The starting design is a 79-residue minibinder that lays a helix and a strand against its target, a DUF2470 domain-containing protein. All structures and binding outcomes here are computed predictions, and none has been measured.

Target sequence: MTTVTFAPEVVRAVIGHMNEDHTDDSLVIVRAFAEPDAVSAVMTDLDAEAGTWRAVVGRSAVTVRIPWTVEVVERADLRRAVVALHEAATTPTPRD

Starting binder sequence: GIIEIKIIVKDKNARIIIRDPNGKIIIDIDLYGLKINYKSPEFRREIMKLIRKIAEKGRVKAKLIKPDGIIEYEVEPIN

The predicted pose of the binder on its target:
């Protein structure tokens, strides 16, 4: 088991980038993995295991932690992990 | 207080446990021999409808525990 932690400034920078430029991607991810009826979503946290988003649906706020689909061991992996999660979100799930 | 929901899916079984804000279990259902498609959008939509309906009464923390991982939710009403 590998424990990887990121400095707070790295986490804030990645979150800031996601929320300034990529909220559409966040919404796609949240709709696919957590709340299909979400109307907006922003990233609120991340670590080497998962990203966390806050979404609005109806009259509710939903905070959801979604595990990455790739191994994250360094900062460069975070962008790859978000892209991979978005790609997984846009790929149809096969029936049994 | 916070209402806690745990939904555990394993093989062809599911267990749903709901605790009220005082920690008392108010729902504990075991479902056996059922066809469970936990990967489907339909399953996720129904689970989230249940969670959001409960959240009309206050904050909810929920875990969906599946063979391929755990998704954790915190849901609360806006305003």
């Amino acid at each position: 088991m590998t424990t990887v932690t990121f400095a707070p400034e790295v986490v804030r920078a990645v979150i800031g980038h996601m929320n300034e430029d990529h909220t559409d991607d966040s919404l796609v991810i949240v709709r696919a993995f957590a709340e299909p009826d979400a109307v907006s979503a922003v990233m609120t946290d991340l670590d080497a295991e998962a990203g966390t988003w806050r979404a609005v649906v109806g009259r509710s706020a939903v905070t959801v932690r979604i595990p990455w689909t790739v191994e994250v061991v360094e900062r460069a992996d975070l962008r790859r992990a978000v892209v991979a999660l978005h790609e997984a979100a846009t790929t149809p799930t096969p029936r049994d | 207080g916070i209402i806690e929901i745990k939904i555990i899916v394993k093989d062809k079984n599911a267990r749903i446990i709901i605790r009220d804000p005082n920690g008392k279990i108010i729902i504990d259902i075991d479902l056996y021999g059922l066809k469970i498609n936990y990967k489907s959008p339909e399953f996720r939509r129904e689970i989230m409808k249940l969670i959001r309906k409960i959240a009309e009464k206050g904050r909810v923390k929920a875990k969906l525990i599946k063979p391929d991982g755990i998704i954790e939710y915190e849901v609360e009403p806006i305003n």

The binder's fifth strand pairs with a target strand, its Glu72, Glu74 and Glu76 forming backbone hydrogen bonds with target Arg65, Thr63 and Ala61. Binder Ile78 extends the pairing to target Arg59, while binder Tyr73 and Val75 cover target Ala34, Val64 and Val62. On the binder's first helix, Arg44 and Met48 rest against the target's Phe33 to Pro36 stretch, and Arg45 and Arg52 form salt bridges with target Asp37 and Glu35. Each trial makes substitutions in the best binder so far, called the reference.

Does M48I+I71Y make the binder stick better in the prediction? No, it makes predicted binding worse. On the strand, Tyr71 reaches target Phe33, Ile66 and Pro67, where isoleucine only grazed the surface. On the helix, however, Ile48 trades methionine's contacts with target Glu35 and Val62 for Ala34, and binder Arg45 loses its salt bridge. The losses may outweigh the added packing.

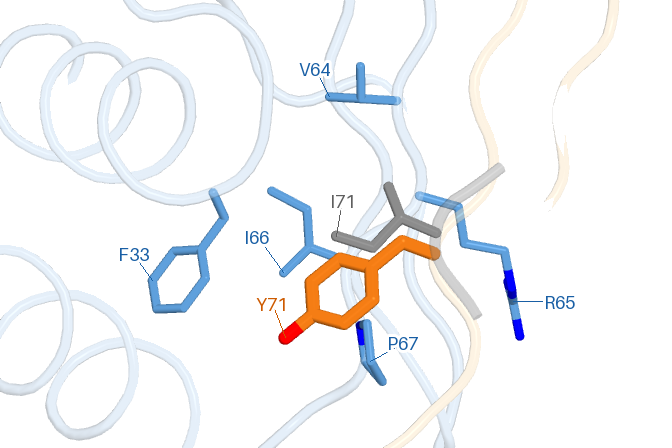
I71Y beside target Phe33, Val64, Arg65, Ile66 and Pro67, with the old side chain gray, the new one orange and target residues blue. Each close-up shows one of several predicted models, with close polar atoms joined by dashes; a bond that most other predictions lack is treated as absent in the text.

Does E72K+I78V retain less predicted affinity than the reference? Yes, far less, and the variant cannot be placed reliably on the target. Lys72 would put a positive charge beside target Arg65, and Val78 offers less surface to target Val56 and Arg59 through Ala61. Either could weaken the strand pairing.

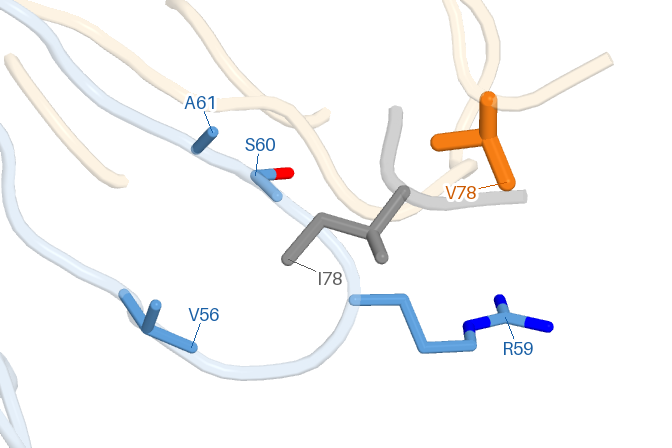
I78V laid onto the reference's pose, with target Val56, Arg59, Ser60 and Ala61.

True or false: with I36Y+P41K, the binder is no longer expected to bind as well as the reference. False; it is predicted to bind better and becomes the reference. On the helix, Lys41 rests against target Pro36, which proline only brushed, while the binder's loop position 36 makes no lasting contact before or after. Binder Ile71 gains packing on target Ile66, and binder Tyr73 gains a hydrogen bond as Arg44 loses one. Neither substitution can be credited alone.

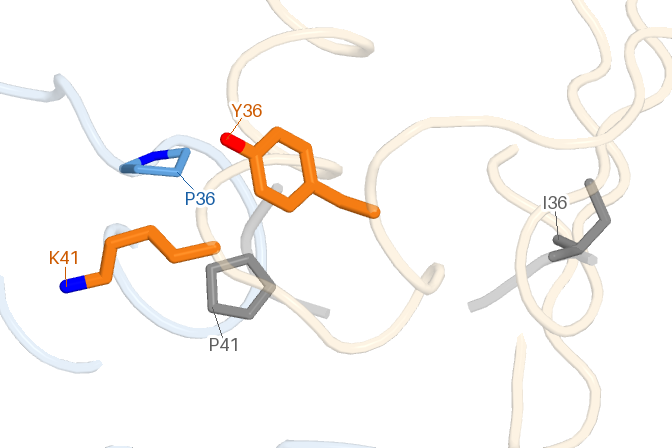
P41K and I36Y, shown with target Pro36.

Briefly: R44Q+Y73R and binding? The pair greatly impairs it in the prediction. Gln44 still hydrogen-bonds to the target backbone, and Arg73 keeps tyrosine's contacts while adding a salt bridge to target Glu35. Binder Arg52, though, loses its own bridge to that glutamate and its contact with target Val57, suggesting that the new arginine competes with it.

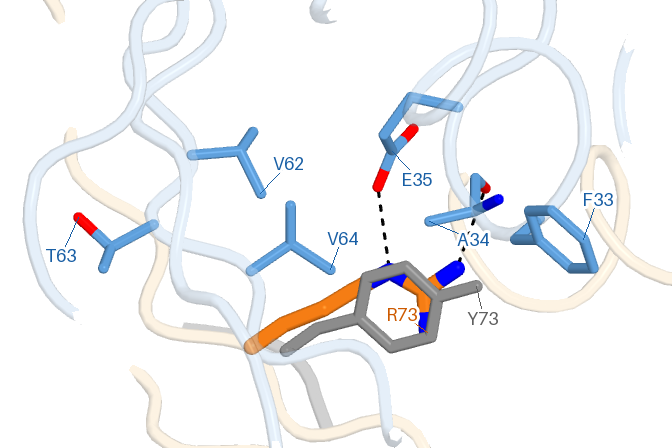
Y73R among target Phe33 to Glu35 and Val62 to Val64.

With E72R+V75E, is modelled binding tightened or loosened? Much loosened, by the look of the prediction, which yields no dependable complex. Arg72 may repel target Arg65, against which glutamate lay, and Glu75 brings a charge to the nonpolar spot where valine met target Val62.

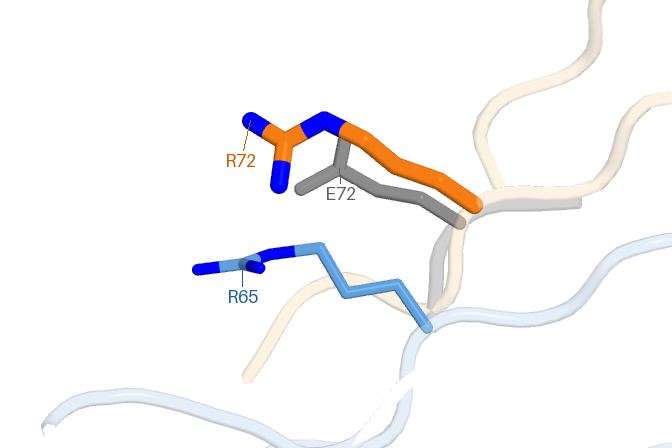
E72R beside target Arg65.

Does R45Y+E72N enhance predicted binding? No, it sharply reduces it. Tyr45 touches target Asp37 but cannot replace arginine's salt bridge, and it leaves target Pro36. Asn72 keeps the backbone bond to target Arg65 but stops packing against it. Each substitution removes a charge opposite to that of its target neighbour, a plausible cost even though binder Arg52 now pairs with target Asp37.

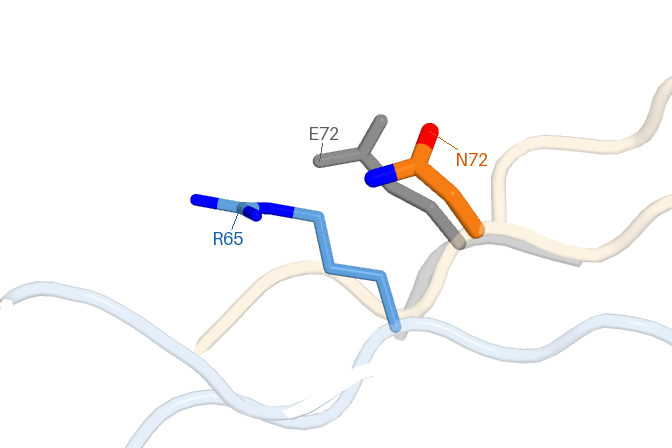
E72N next to target Arg65.

Would you expect R44P+R45Y to make the binder stick better? No, computed binding is worse. Pro44 lies against target Phe33, Ala34 and Pro36 without arginine's hydrogen bond, and Tyr45 gives up the bridge to target Asp37. That lost charge pair may matter, as may proline's tendency to strain a helix.

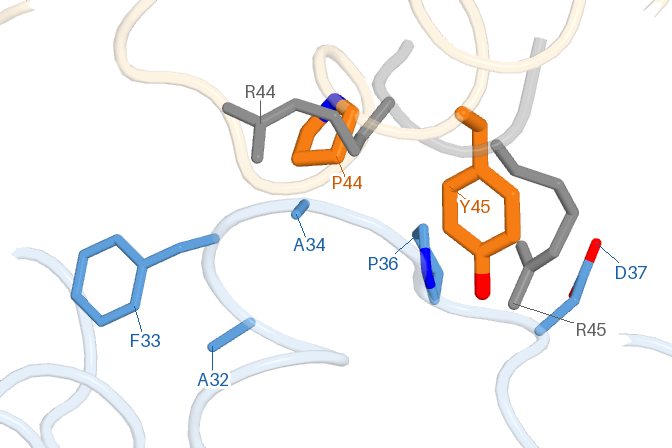
R44P and R45Y with target Ala32, Phe33, Ala34, Pro36 and Asp37.

Does K39Y+I71L retain less predicted affinity than the reference? No, it retains about the same, and the substitutions are not carried forward. Leu71 meets target Ile66 as isoleucine did, consistent with their similar size and nonpolar character. Tyr39, in a binder loop, only skims target Asp96, where lysine had no stable contact.

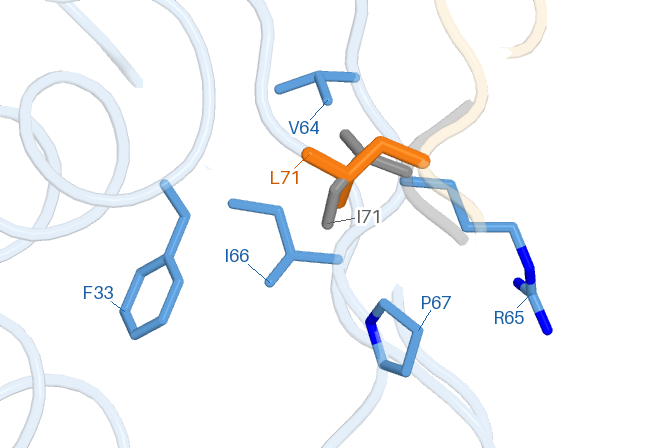
I71L with target Phe33 and Val64 to Pro67.

True or false: with K41P+M48H, predicted binding falls short of the reference. True, and by a wide margin. Restoring proline at binder position 41 removes the contact with target Pro36, while His48 keeps target Glu35 but loses Val62. A rigid, polar ring may fit this gap less well than flexible methionine, though the two effects cannot be separated.

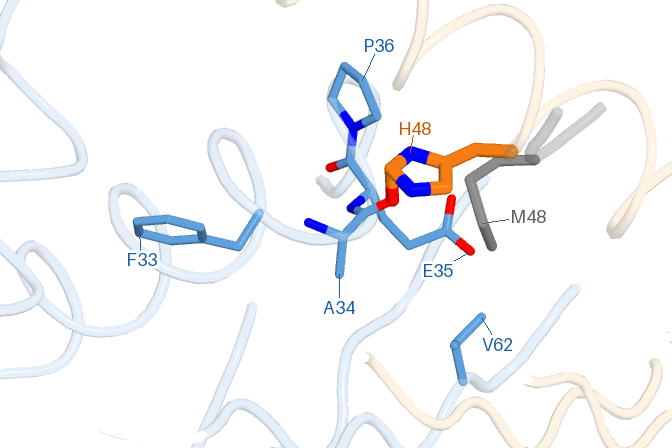
M48H near target Phe33 to Pro36 and Val62.

In short, what does M48Y+I71W do to binding? It severely impairs predicted binding, leaving no trustworthy bound arrangement. In the reference, Met48 fits against target Glu35 and Val62, and Ile71 against target Ile66. Large aromatic rings may crowd these sites, but there are no reliable new contacts to confirm it.

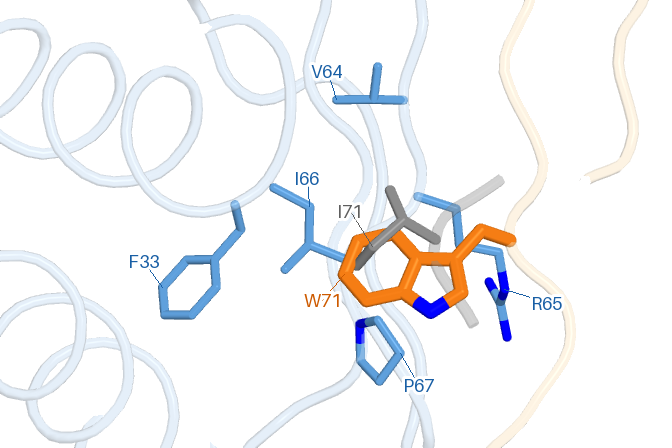
I71W beside target Phe33 and Val64 to Pro67.

With G69R+P77K, is modelled binding tightened or loosened? Tightened, according to the prediction, and this variant becomes the reference. Both sites lie on the pairing strand. Arg69 lightly touches target Phe33, Pro67, Thr69 and Asp96, where glycine had no regular partner, and Lys77 grazes target Arg59 and Ser60 as proline did. These faint contacts do not explain the gain, especially as binder Glu76 loses a salt bridge to target Arg54.

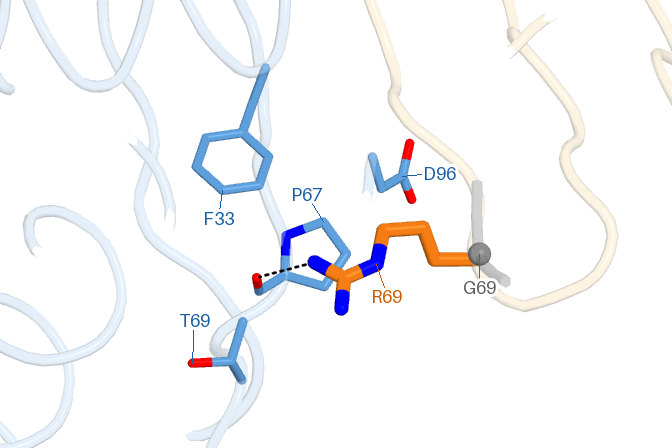
G69R with target Phe33, Pro67, Thr69 and Asp96.

Does I70S+Y73E enhance computed binding? No, it greatly reduces it. Binder position 70 is marginal to the interface either way. Glu73 replaces a ring that covered target Ala34 and Val64, losing the former contact and bringing a negative charge close to target Glu35. That repulsion makes Y73E the likelier cause.

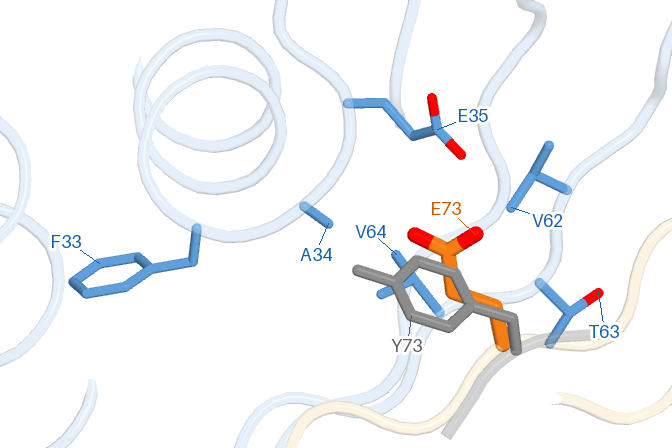
Y73E among target Phe33 to Glu35 and Val62 to Val64.

In your view, does R69N+V75I help the binder stick? No, predicted binding is far worse. Asn69 settles on target Pro67 in place of arginine's scattered light contacts, and Ile75 meets target Val62 just as valine did. Lost charge or extra bulk could matter, but the contacts leave so large a drop unexplained.

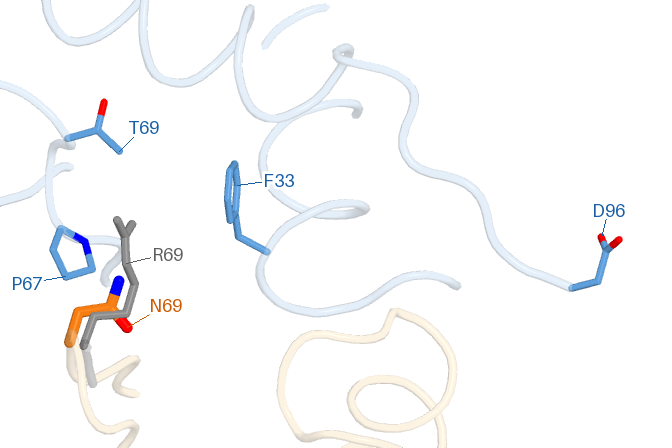
R69N near target Phe33, Pro67, Thr69 and Asp96.

Does R44A+V75K hold less predicted affinity than the reference? Yes, much less, with no credible placement on the target. Alanine is probably too short to cover target Phe33, Ala34 and Pro36 as Arg44 did, and Lys75 puts a charge where valine made a nonpolar contact with target Val62.

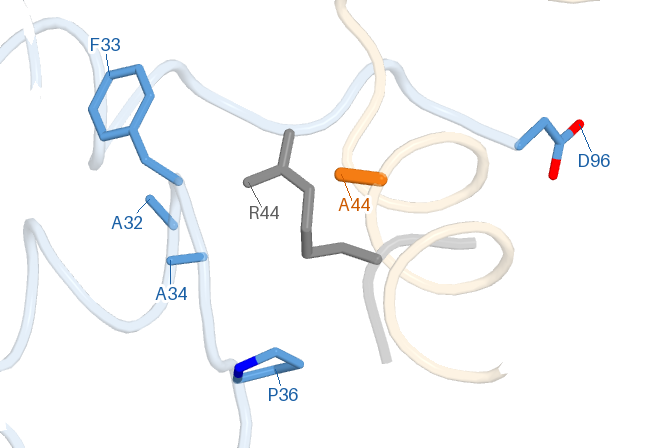
R44A with target Ala32, Phe33, Ala34, Pro36 and Asp96.

True or false: D68Y+E76W is expected to bind less well than the reference. True; predicted binding is far weaker, and the binder's position becomes uncertain. Tyr68 removes a loop charge close to target Asp96, which might seem helpful. Trp76, however, adds a bulky ring where the strand pairs with target Ala61 and may disturb it. The cause remains unresolved.

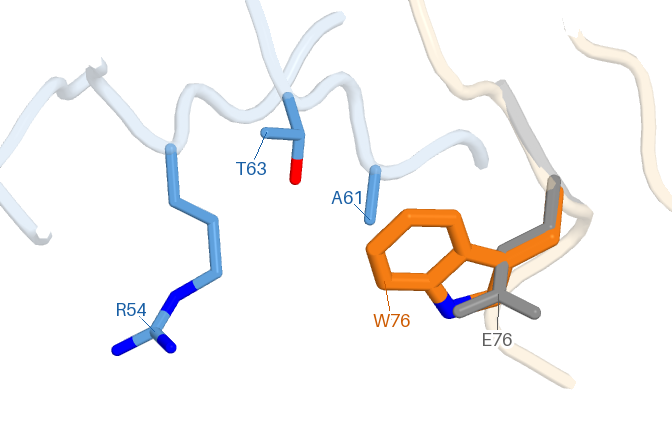
E76W beside target Arg54, Ala61 and Thr63.

Briefly: R45K+D68L and binding? Predicted binding is badly impaired, and no reliable complex emerges. Lys45 keeps the positive charge but may not match the reach of arginine, which touched target Pro36 and bridged to Asp37. Leu68 removes the like charge near target Asp96, but the aspartate may help shape the binder's loop, which would also fit the D68Y trial.

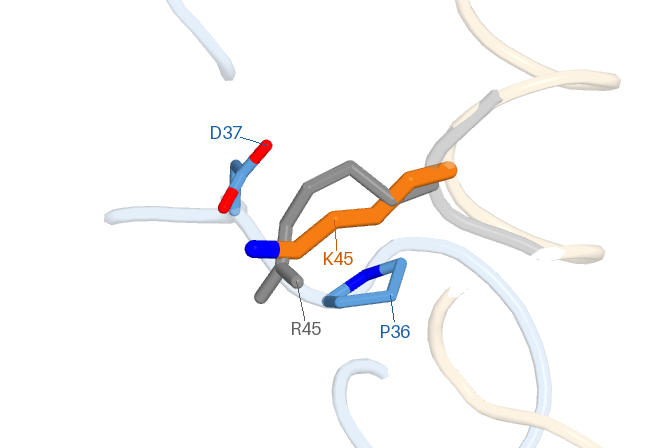
R45K with target Pro36 and Asp37.

With V9A+R44L, is modelled binding tightened or loosened? Tightened, by the look of the prediction, so both substitutions join the reference. Leu44 gives up arginine's hydrogen bond to the backbone of target Phe33 but still covers Phe33, Ala34 and Pro36, a nonpolar patch that plausibly suits leucine. Binder Ile71 and Arg52 gain contacts with target Phe33 and Val62, respectively. Position 9, on the binder's first strand, has no persistent target contact, though an indirect contribution is possible.

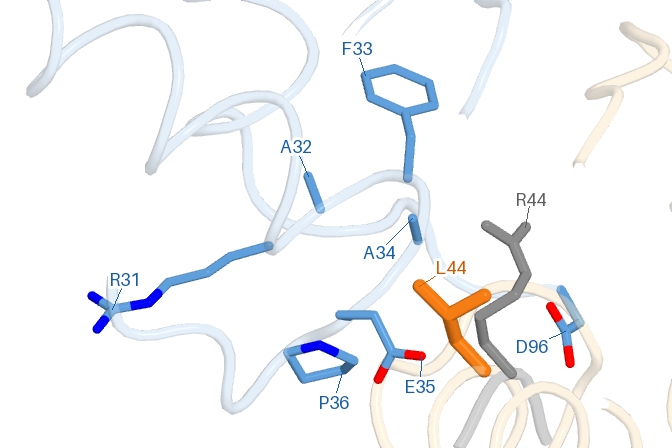
R44L with target Arg31 to Pro36 and Asp96.

Does M48V+Y73F enhance predicted binding? No, it reduces it substantially. The shorter Val48 keeps target Glu35 but loses Ala34. Phe73 preserves the ring's packing and adds target Val62, yet lacks the hydroxyl for tyrosine's hydrogen bond to the backbone of target Phe33. Lost reach, the missing bond or both may be responsible.

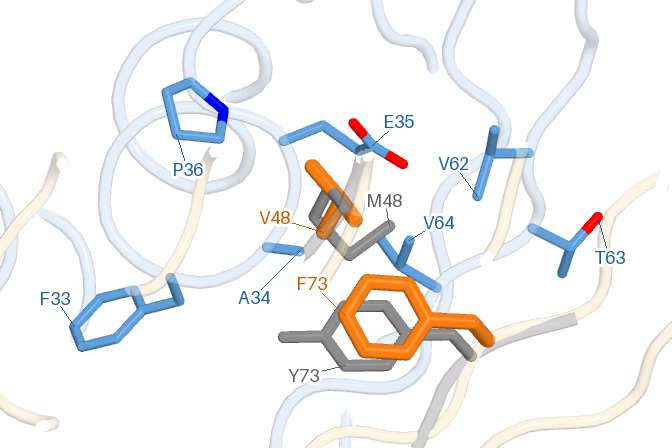
Y73F and M48V with target Phe33 to Pro36 and Val62 to Val64.

The best design overall carries V9A+I36Y+P41K+R44L+G69R+P77K. It is predicted to bind far better than the start, through a confidently modelled interface.

Final binder sequence: GIIEIKIIAKDKNARIIIRDPNGKIIIDIDLYGLKYNYKSKEFLREIMKLIRKIAEKGRVKAKLIKPDRIIEYEVEKIN

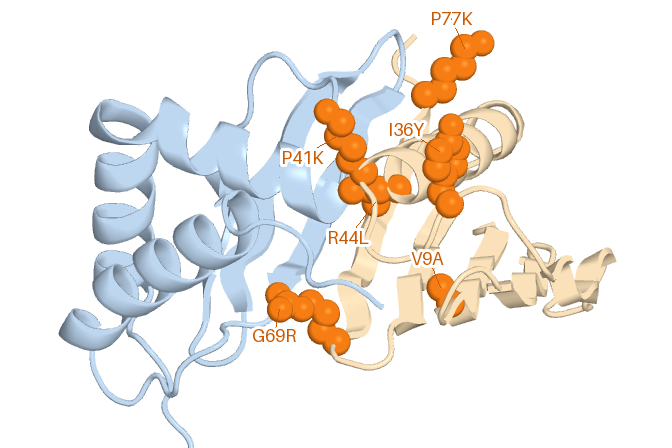
The whole final complex, with the target pale blue, the binder pale orange and side chains that differ from the start as orange spheres.

Against this target, the predictions favor a binder that pairs its backbone with the target strand through positions 72, 74, 76 and 78, keeping glutamate at 72 beside target Arg65. Along that strand they favor isoleucine or leucine at 71, tyrosine at 73 for both its ring and its hydroxyl, and valine at 75, followed by isoleucine at 78. On the binder's helix, they favor leucine at 44 over the target's nonpolar patch, flexible methionine at 48, and arginines at 45 and 52 facing target Asp37 and Glu35. Binder Lys41, Arg69 and Lys77 accompany predicted gains at the rim.

The predictions argue against positive charge at binder position 72, either charge at 73 or 75, rings or short branched side chains at 48, and replacing binder Arg45 or Asp68. Because every trial changes two residues together, these preferences for single positions remain inferences.